# Designing a minibinder for invasion protein IalB

The target is invasion protein IalB from Devosiaceae.

Target sequence: MNLRTALFAAASLALSGAAHGQEAPASTLPGGASLVTETHGDWTVTCTTPASGKQCAFSQALADSQSGQRVLMLELTPPQDGTLAGMLVGPFGLNFANGLALAVDGEGLGAPLPFLTCIPTGCLVPLSFDSAQLDQLKAGATLTATGIGADTQQPVPISVSLTGFTRALERTAELAQ

Starting binder sequence: QNKKYRPIFLDDEENGEELFKLRVFFIEMTAKYRKMEKEGETSDENLKDYAKEFVEIFDADFG

Computed backbone of the complex, before any changes:
């Protein structure tokens, strides 16, 4: 009888002693990671595993090319029942009464959306897209968010690339399962 | 060609950590908003309470 049988028993004991490290199945991210970020075109997929459970989204943030200031952030959650929800953070200085109009490649994407409130980083617009609007986004190249400048009373269009949108959406849904 | 706006990514040293924190916060708040919609709880009063909570958490975490 060689001591290698005792090594098997010691390995079994080590596996038993690793019961505290059995939190990997709760992660459900590749390699047991607690954070995943992926870029698909101009969109970023982000998944985390907070105590409340795995959460994933895909997003784009835009800066003014001259100043480097962030002017828009768009965060979208995994699709559910063919619908898409998210949050848009737009720049200050837009007239709330006009709302925020969305268009894909120049075609309207629903009615203008109401502003909810502003925080120090911008003004919030909740997003809710039905299946037809989601199809419009998947088929498009450019999403344009247009507000009305409070001081200028002129349109303020901000163009959001849809390059990689469908890939990012699909990957976000896959990772969120 | 000369785009007025450009994408920011998480590996941008000046903006990456702030952007990541904001994205995580917005993921959580958007999930709450989606739940309110699914449950038919988007009355004007409930949206006002949601907006107030949004601001309160933002001030606590990013103020």
């Amino acid at each position: 009888m060689n001591l290698r049988t005792a090594l098997f028993a010691a390995a079994s004991l080590a596996l038993s002693g690793a019961a505290h490290g059995q939190e990997a199945p709760a992660s459900t991210l590749p390699g047991g990671a607690s954070l995943v970020t992926e870029t698909h075109g101009d969109w970023t997929v982000t998944c985390t595993t907070p105590a409340s459970g795995k959460q994933c989204a895909f997003s784009q943030a835009l800066a003014d090319s001259q100043s480097g200031q962030r002017v828009l952030m768009l965060e979208l959650t995994p699709p559910q029942d063919g619908t898409l929800a998210g949050m848009l953070v737009g720049p200050f200085g837009l007239n709330f009464a006009n709302g925020l109009a969305l268009a894909v490649d120049g075609e309207g994407l629903g009615a203008p959306l109401p502003f909810l409130t502003c925080i120090p980083t911008g003004c919030l617009v909740p997003l809710s897209f039905d299946s037809a609007q989601l199809d419009q986004l998947k088929a498009g190249a450019t999403l344009t968010a247009t507000g009305i400048g409070a001081d200028t009373q002129q349109p303020v269009p901000i163009s959001v690339s849809l390059t990689g949108f469908t890939r990012a959406l699909e990957r976000t849904a896959e990772l969120a399962q | 060609q000369n785009k007025k706006y450009r994408p920011i990514f998480l590996d941008d040293e000046e903006n990456g950590e702030e952007l990541f924190k904001l994205r995580v916060f917005f993921i959580e708040m958007t999930a709450k908003y989606r739940k309110m919609e699914k449950e038919g709880e988007t009355s004007d009063e409930n949206l006002k309470d949601y907006a107030k909570e949004f601001v309160e958490i933002f001030d606590a975490d990013f103020g």

Every complex described here is a computed model, and every binding outcome is predicted rather than measured.

## 1. P7L+F58Y

Pro7, in the binder's strand, touches target Asp42 and Leu62, while Phe58, in its second helix, meets target Ile119 and Pro120. Predicted binding is improved, and this mutant becomes the current lead. Leu7 additionally reaches target Gln60, and Tyr58 keeps the same partners. Leucine may suit a strand better than proline, though neither change is tested alone.

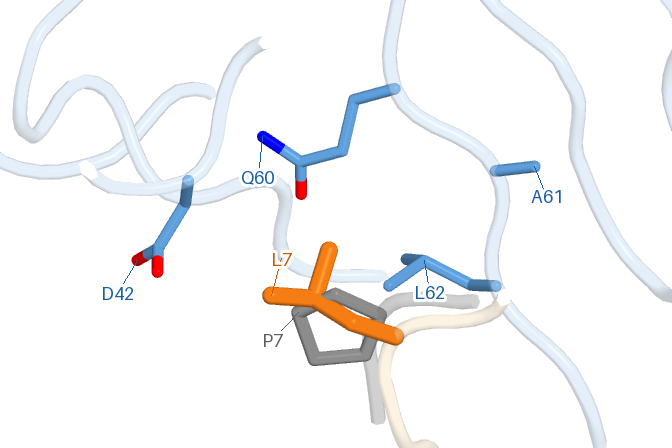
P7L beside target Asp42, Gln60, Ala61 and Leu62, with the old side chain gray, the new one orange and the target blue. Only one of the repeated predictions is pictured each time, with dashes for its possible hydrogen bonds; the description keeps to bonds found in a majority of the models.

## 2. K4E+Y5V

Binder Lys4 hydrogen-bonds through its backbone to target Ser65, and strand residue Tyr5 lies against target Val71 and Ile158. Predicted binding is greatly reduced. Glu4 only grazes target Pro157, and Val5 target Asp64. Losing the ring or reversing the charge may loosen this segment.

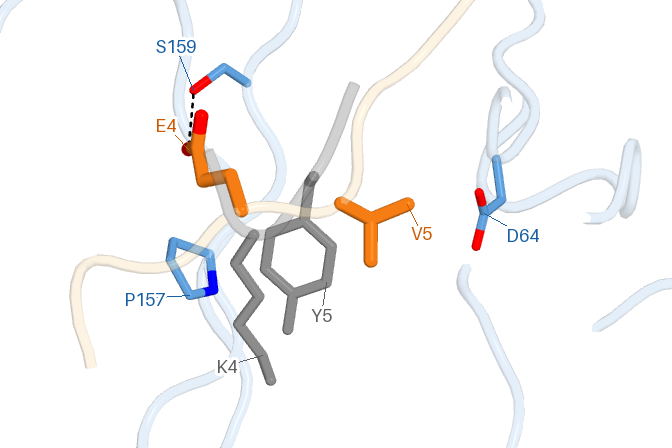
K4E+Y5V near target Asp64, Pro157 and Ser159, with the old binder overlaid on the new pose.

## 3. R6E+L7I

In the binder's strand, Arg6 pairs backbones with target Ala63, and Leu7 touches target Asp42, Gln60 and Leu62. Predicted binding is essentially unchanged, so the current lead stays. These contacts all persist, suggesting that backbone pairing matters more than charge at position 6.

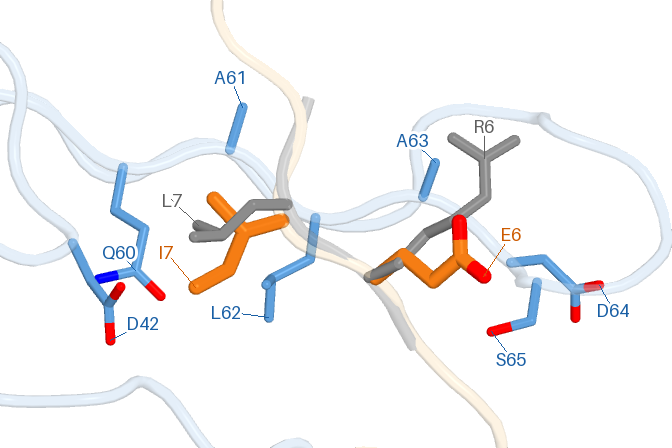
R6E+L7I beside target Asp42 and Gln60 through Ser65.

## 4. L22V+K38R

On the binder's first helix, Leu22 brushes target Thr121, and Lys38 forms a salt bridge with target Asp81. This mutant has reduced predicted binding. Val22 makes no lasting contact, and Arg38 trades the bridge for a hydrogen bond to target Gln80, possibly a poorer partner because it is uncharged.

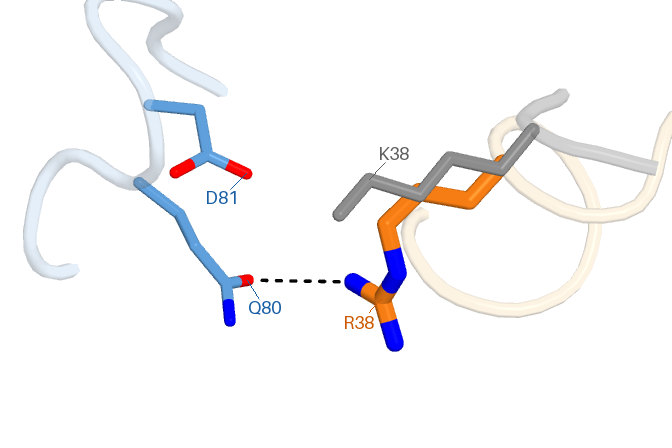
K38R beside target Gln80 and Asp81.

## 5. I8L+R34Q

Binder loop residue Ile8 pairs backbones with target Ala61 and nestles among Ala61, Leu62, Ala63 and Arg70. Arg34, on the binder's first helix, hydrogen-bonds to target Gln80 and the Pro78 and Thr83 backbones. Predicted binding is sharply reduced. Leu8 keeps its partners, but Gln34 exchanges its network for a bond to target Thr77, plausibly because it is shorter.

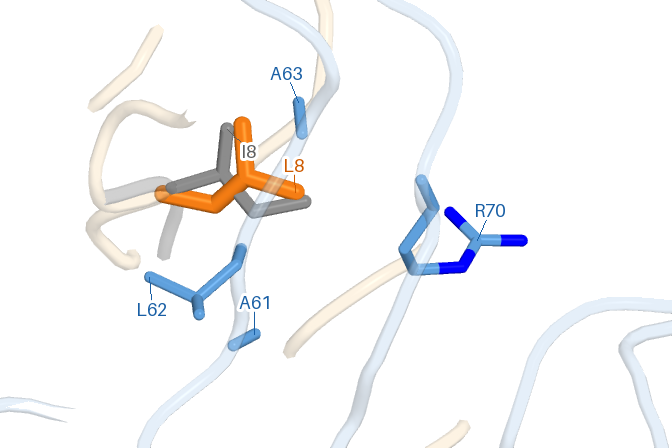
I8L beside target Ala61, Leu62, Ala63 and Arg70.

## 6. I8L+I27S

Binder Ile8 sits by target Ala61, and first-helix Ile27 rests on target Gln55, Ala57 and Glu75. Predicted binding is reduced. Ser27 only skims its patch, and binder Leu10 leaves target Met73 although Leu8 holds its contacts. Poorer packing at either site could be responsible.

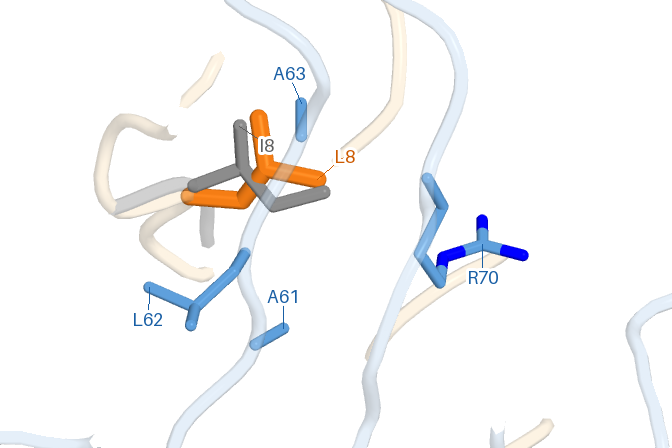
I8L with target Ala61 through Ala63 and Arg70.

## 7. F54Y+V55K

On the binder's second helix, Phe54 contacts target Ile119 and Leu124, and Val55 contacts target Thr117. The result is greatly reduced predicted binding. Tyr54 retains its neighbors, while Lys55 merely brushes target Cys118 and Ile119. A hydroxyl and a charge may be costly on this largely nonpolar surface.

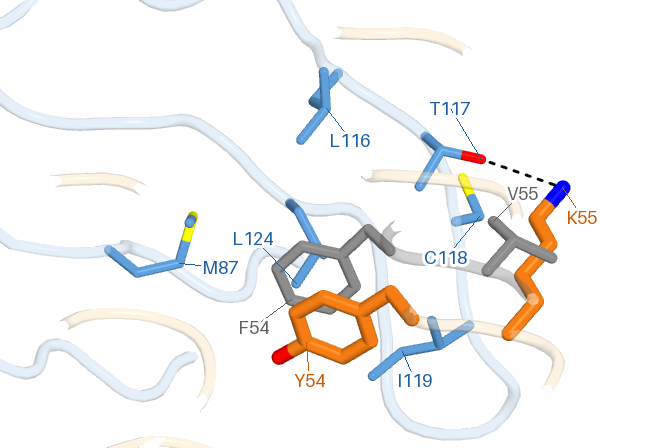
F54Y+V55K near target Met87, Leu116 through Ile119, and Leu124.

## 8. I8L+V55K

Binder Ile8 lies along target Ala61 through Ala63, and binder Val55 against target Thr117. With both changed, predicted binding is reduced. Lys55 gains a hydrogen bond to Thr117, but binder Leu10 leaves target Ala61 and Met73, and binder Arg23 loses its bond to target Thr46. These indirect losses may outweigh the gain.

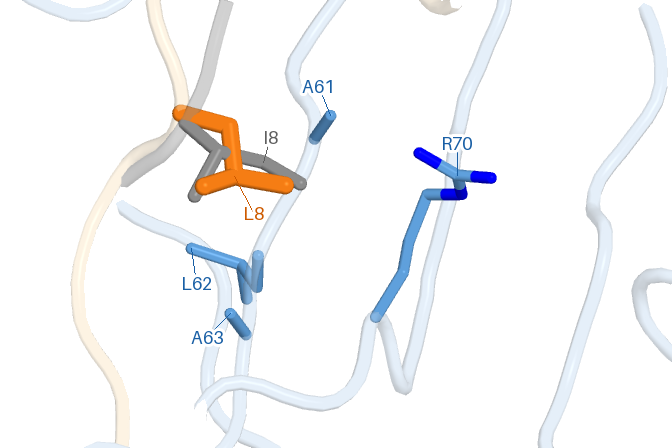
I8L against target Ala61, Leu62, Ala63 and Arg70.

## 9. Y33L+R34M

In the binder's first helix, Tyr33 leans on target Pro126, and Arg34 bonds to target Pro78, Gln80 and Thr83. Predicted binding is strongly reduced. Leu33 still meets Pro126, and Met34 touches target Gln80 and Ala85. Methionine's side chain cannot donate hydrogen bonds, a likely cost, though the lost ring may also matter.

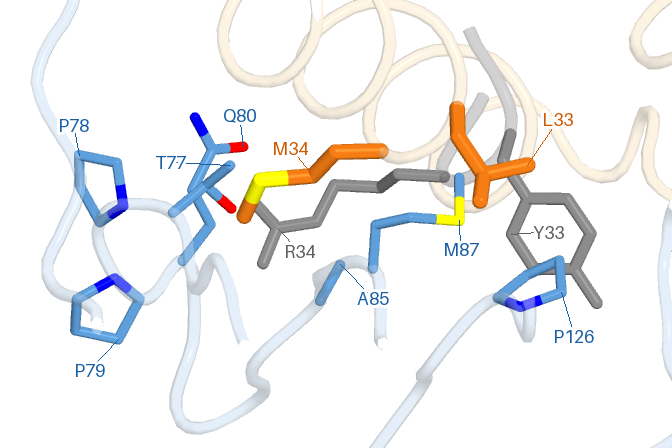
Y33L+R34M near target Pro78, Gln80, Ala85 and Pro126.

## 10. T30Y+R34Q

Binder Thr30 faces target Thr77, Ala85 and Gly86, a helical turn from the binder's hydrogen-bonding Arg34. This mutant's predicted binding is greatly reduced. Tyr30 reaches target Met87 and bonds to the Gly86 backbone, but Gln34 only grazes Thr77. The lost arginine network, tyrosine's bulk or both may be responsible.

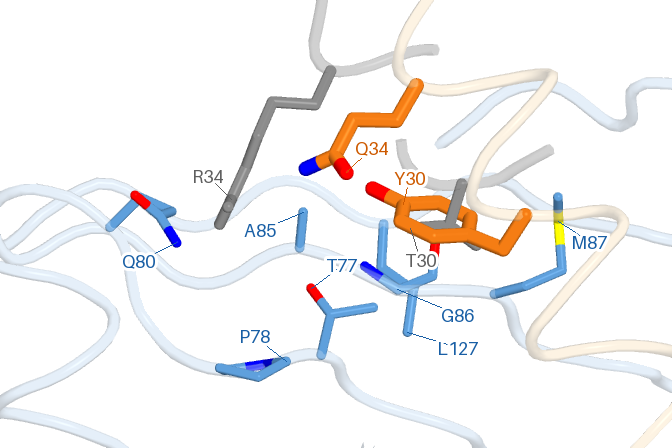
T30Y+R34Q near target Thr77, Gln80, Ala85, Gly86 and Met87.

## 11. L10V+D11E

In the binder's loop, Leu10 touches target Ala61 and Met73, and Asp11 brushes target Thr37. Predicted binding is about unchanged, and the current lead stands. Neither new residue keeps a stable contact, so losing Leu10's packing probably does not by itself explain the earlier reductions.

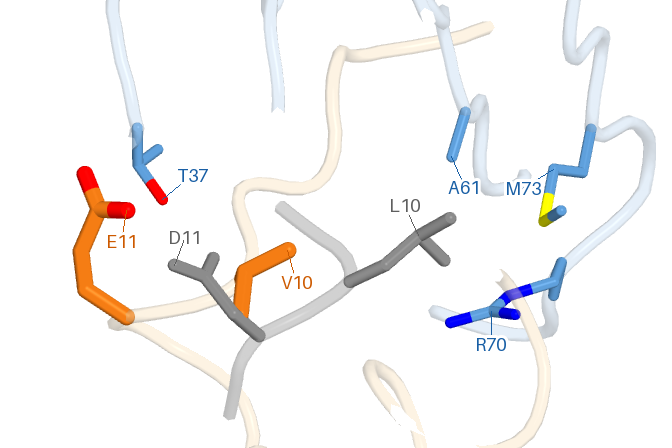
L10V+D11E near target Thr37, Ala61, Arg70 and Met73.

## 12. I8L+E13D

Binder Ile8 adjoins target Ala61 through Ala63 and Arg70, whereas binder loop residue Glu13 has no regular partner. Predicted binding is reduced. Leu8 keeps its contacts and Asp13 stays free. This hints that isoleucine's branching suits position 8, although the contacts do not show why.

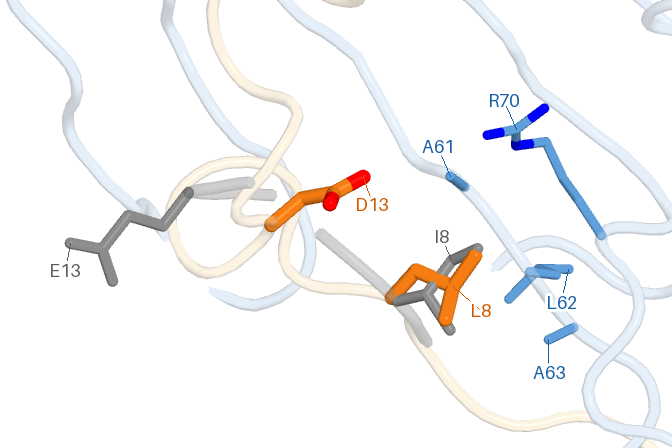
I8L+E13D with target Ala61, Leu62, Ala63 and Arg70.

## 13. R6P+E28S

Binder Arg6 pairs backbones with target Ala63, and first-helix Glu28 hydrogen-bonds to target Ser52. Predicted binding is severely reduced. Ser28 loses contact and the pose shifts: binder Pro6 now pairs with target Ser65, and binder Ile8 with target Ala63. Proline lacks a backbone NH, which probably disrupts the original strand register.

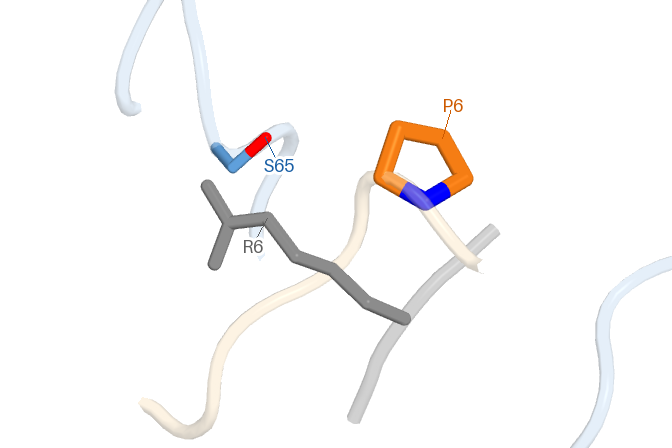
R6P near target Ser65, with the old binder overlaid on the new pose.

## 14. R34E+Y58I

Binder Arg34 bonds to the target loop around Gln80, and binder Tyr58 covers target Ile119 and Pro120. The changes leave predicted binding greatly reduced. Glu34 retains only target Ala85, and Ile58 only Pro120. A carboxylate cannot donate hydrogen bonds to backbone carbonyls, and losing the ring may add to the cost.

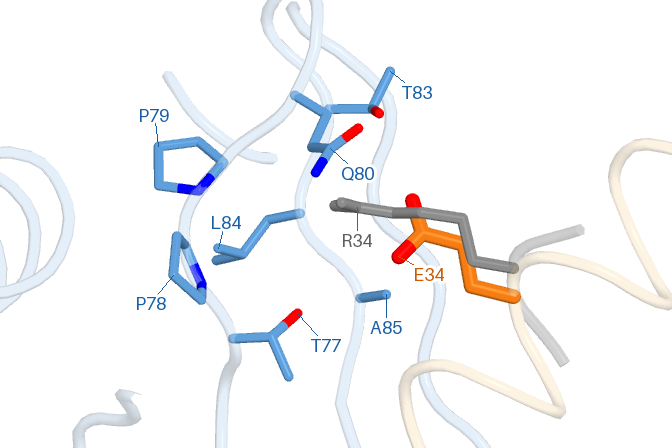
R34E near target Thr77 through Gln80 and Thr83 through Ala85.

## 15. I8V+R34Q

Binder Ile8 reaches target Arg70 as well as Ala61 through Ala63, while binder Arg34 bonds to target Pro78, Gln80 and Thr83. Predicted binding is reduced. The smaller Val8 loses Arg70, and Gln34 bonds to target Thr77 and the Pro78 backbone. This partial network may explain why the reduction is milder than in the other R34Q mutants.

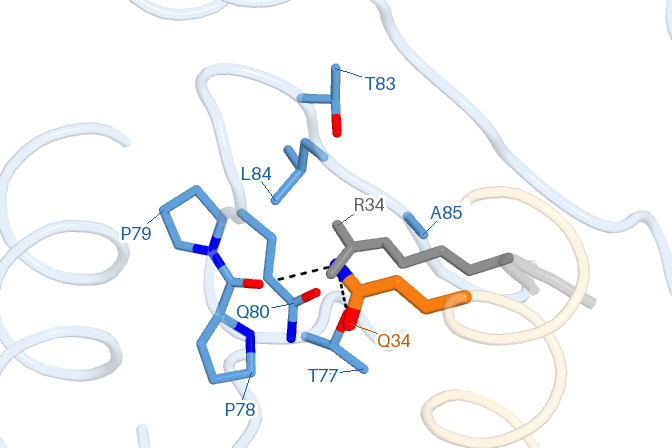
R34Q beside target Thr77, Pro78, Gln80, Thr83 and Ala85.

## 16. E28Q+A60E

Binder Glu28 hydrogen-bonds to target Ser52, while Ala60, on the binder's second helix, has no stable target contact. Predicted binding is improved, making this the current lead. Gln28 lightly touches target Ser52 and Gln55, and Glu60 remains free. The contacts do not explain the gain.

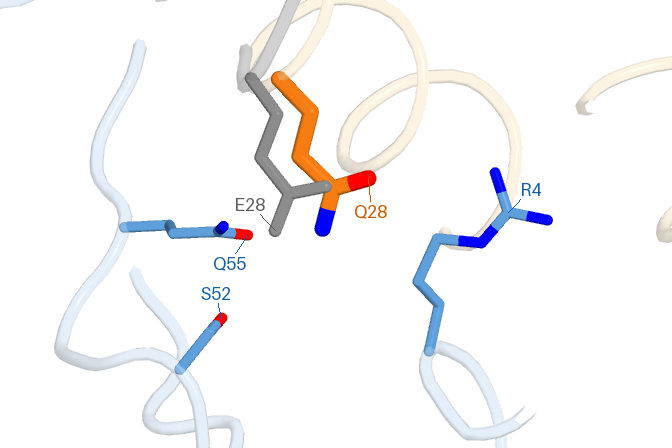
E28Q near target Arg4, Ser52 and Gln55.

## 17. E14L+T30I

Binder loop residue Glu14 has no regular partner, and binder Thr30 sits on target Thr77, Ala85 and Gly86. With predicted binding improved, both changes enter the current lead. Ile30 adds target Glu75 and Met87, and binder Phe20 gains target Pro50. Fuller packing at position 30 is a plausible cause, though Leu14, still free, could help indirectly.

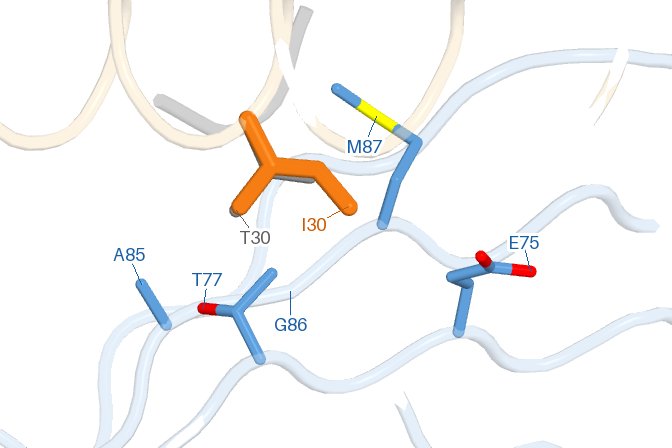
T30I among target Glu75, Thr77, Ala85, Gly86 and Met87.

## 18. I8L+R34L

In the current lead, Ile8 contacts target Ala61 through Ala63 and Arg70, and Arg34 hydrogen-bonds to target Gln80 and Thr83. Predicted binding is greatly reduced. Leu8 loses Ala63, and Leu34 touches only target Ala85. Nonpolar packing apparently cannot replace the arginine's bonds, though both changes may contribute.

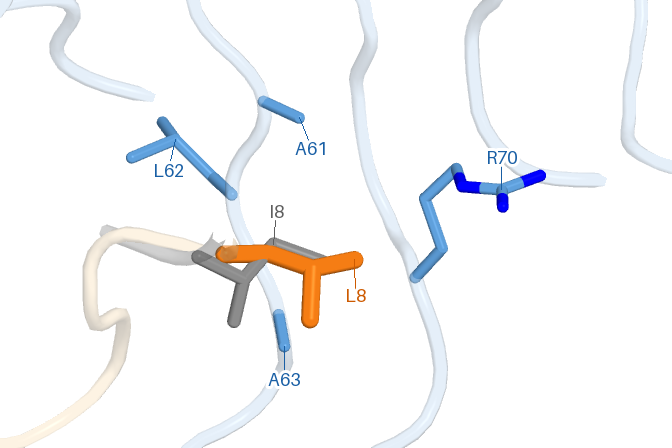
I8L next to target Ala61, Leu62, Ala63 and Arg70.

## What IalB wants from a binder

The best design is mutant 17, carrying P7L+E14L+E28Q+T30I+F58Y+A60E. Its predicted binding is greatly improved over the start, and its interface is modeled with confidence.

Final binder sequence: QNKKYRLIFLDDELNGEELFKLRVFFIQMIAKYRKMEKEGETSDENLKDYAKEFVEIYDEDFG

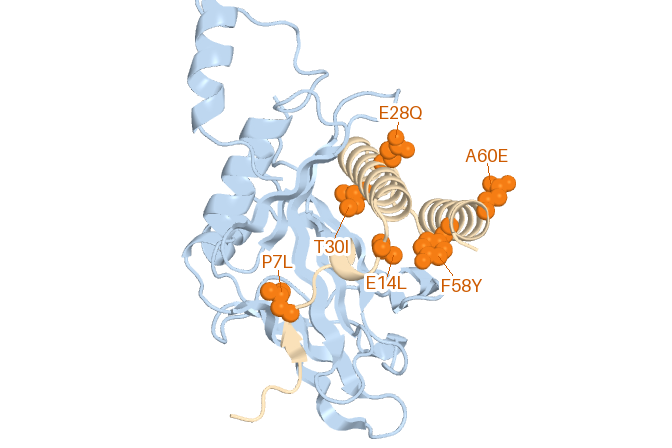
The final complex, with the target pale blue, the binder pale orange and side chains that differ from the start as orange spheres.

The predictions favor a binder segment whose residues 4, 6 and 8 pair backbones with target Ser65, Ala63 and Ala61. Along it, they prefer Tyr5, leucine or isoleucine at 7, and isoleucine at 8, while position 6 tolerates either charge.

On the binder's first helix, they favor nonpolar Ile27 and Ile30, Lys38 opposite target Asp81, and Arg34 donating hydrogen bonds to the target loop at Gln80 and Thr83. Binder Phe20, Arg23 and Phe26 also make extensive contacts but are untested. On the second helix, the favored designs keep aromatic rings at 54 and 58 around target Ile119.

The predictions disfavor proline at binder position 6, replacing Ile8 or Arg34, shrinking residues 5 or 27, and lysine at 55. Because every mutant combines changes, each of these preferences remains an inference.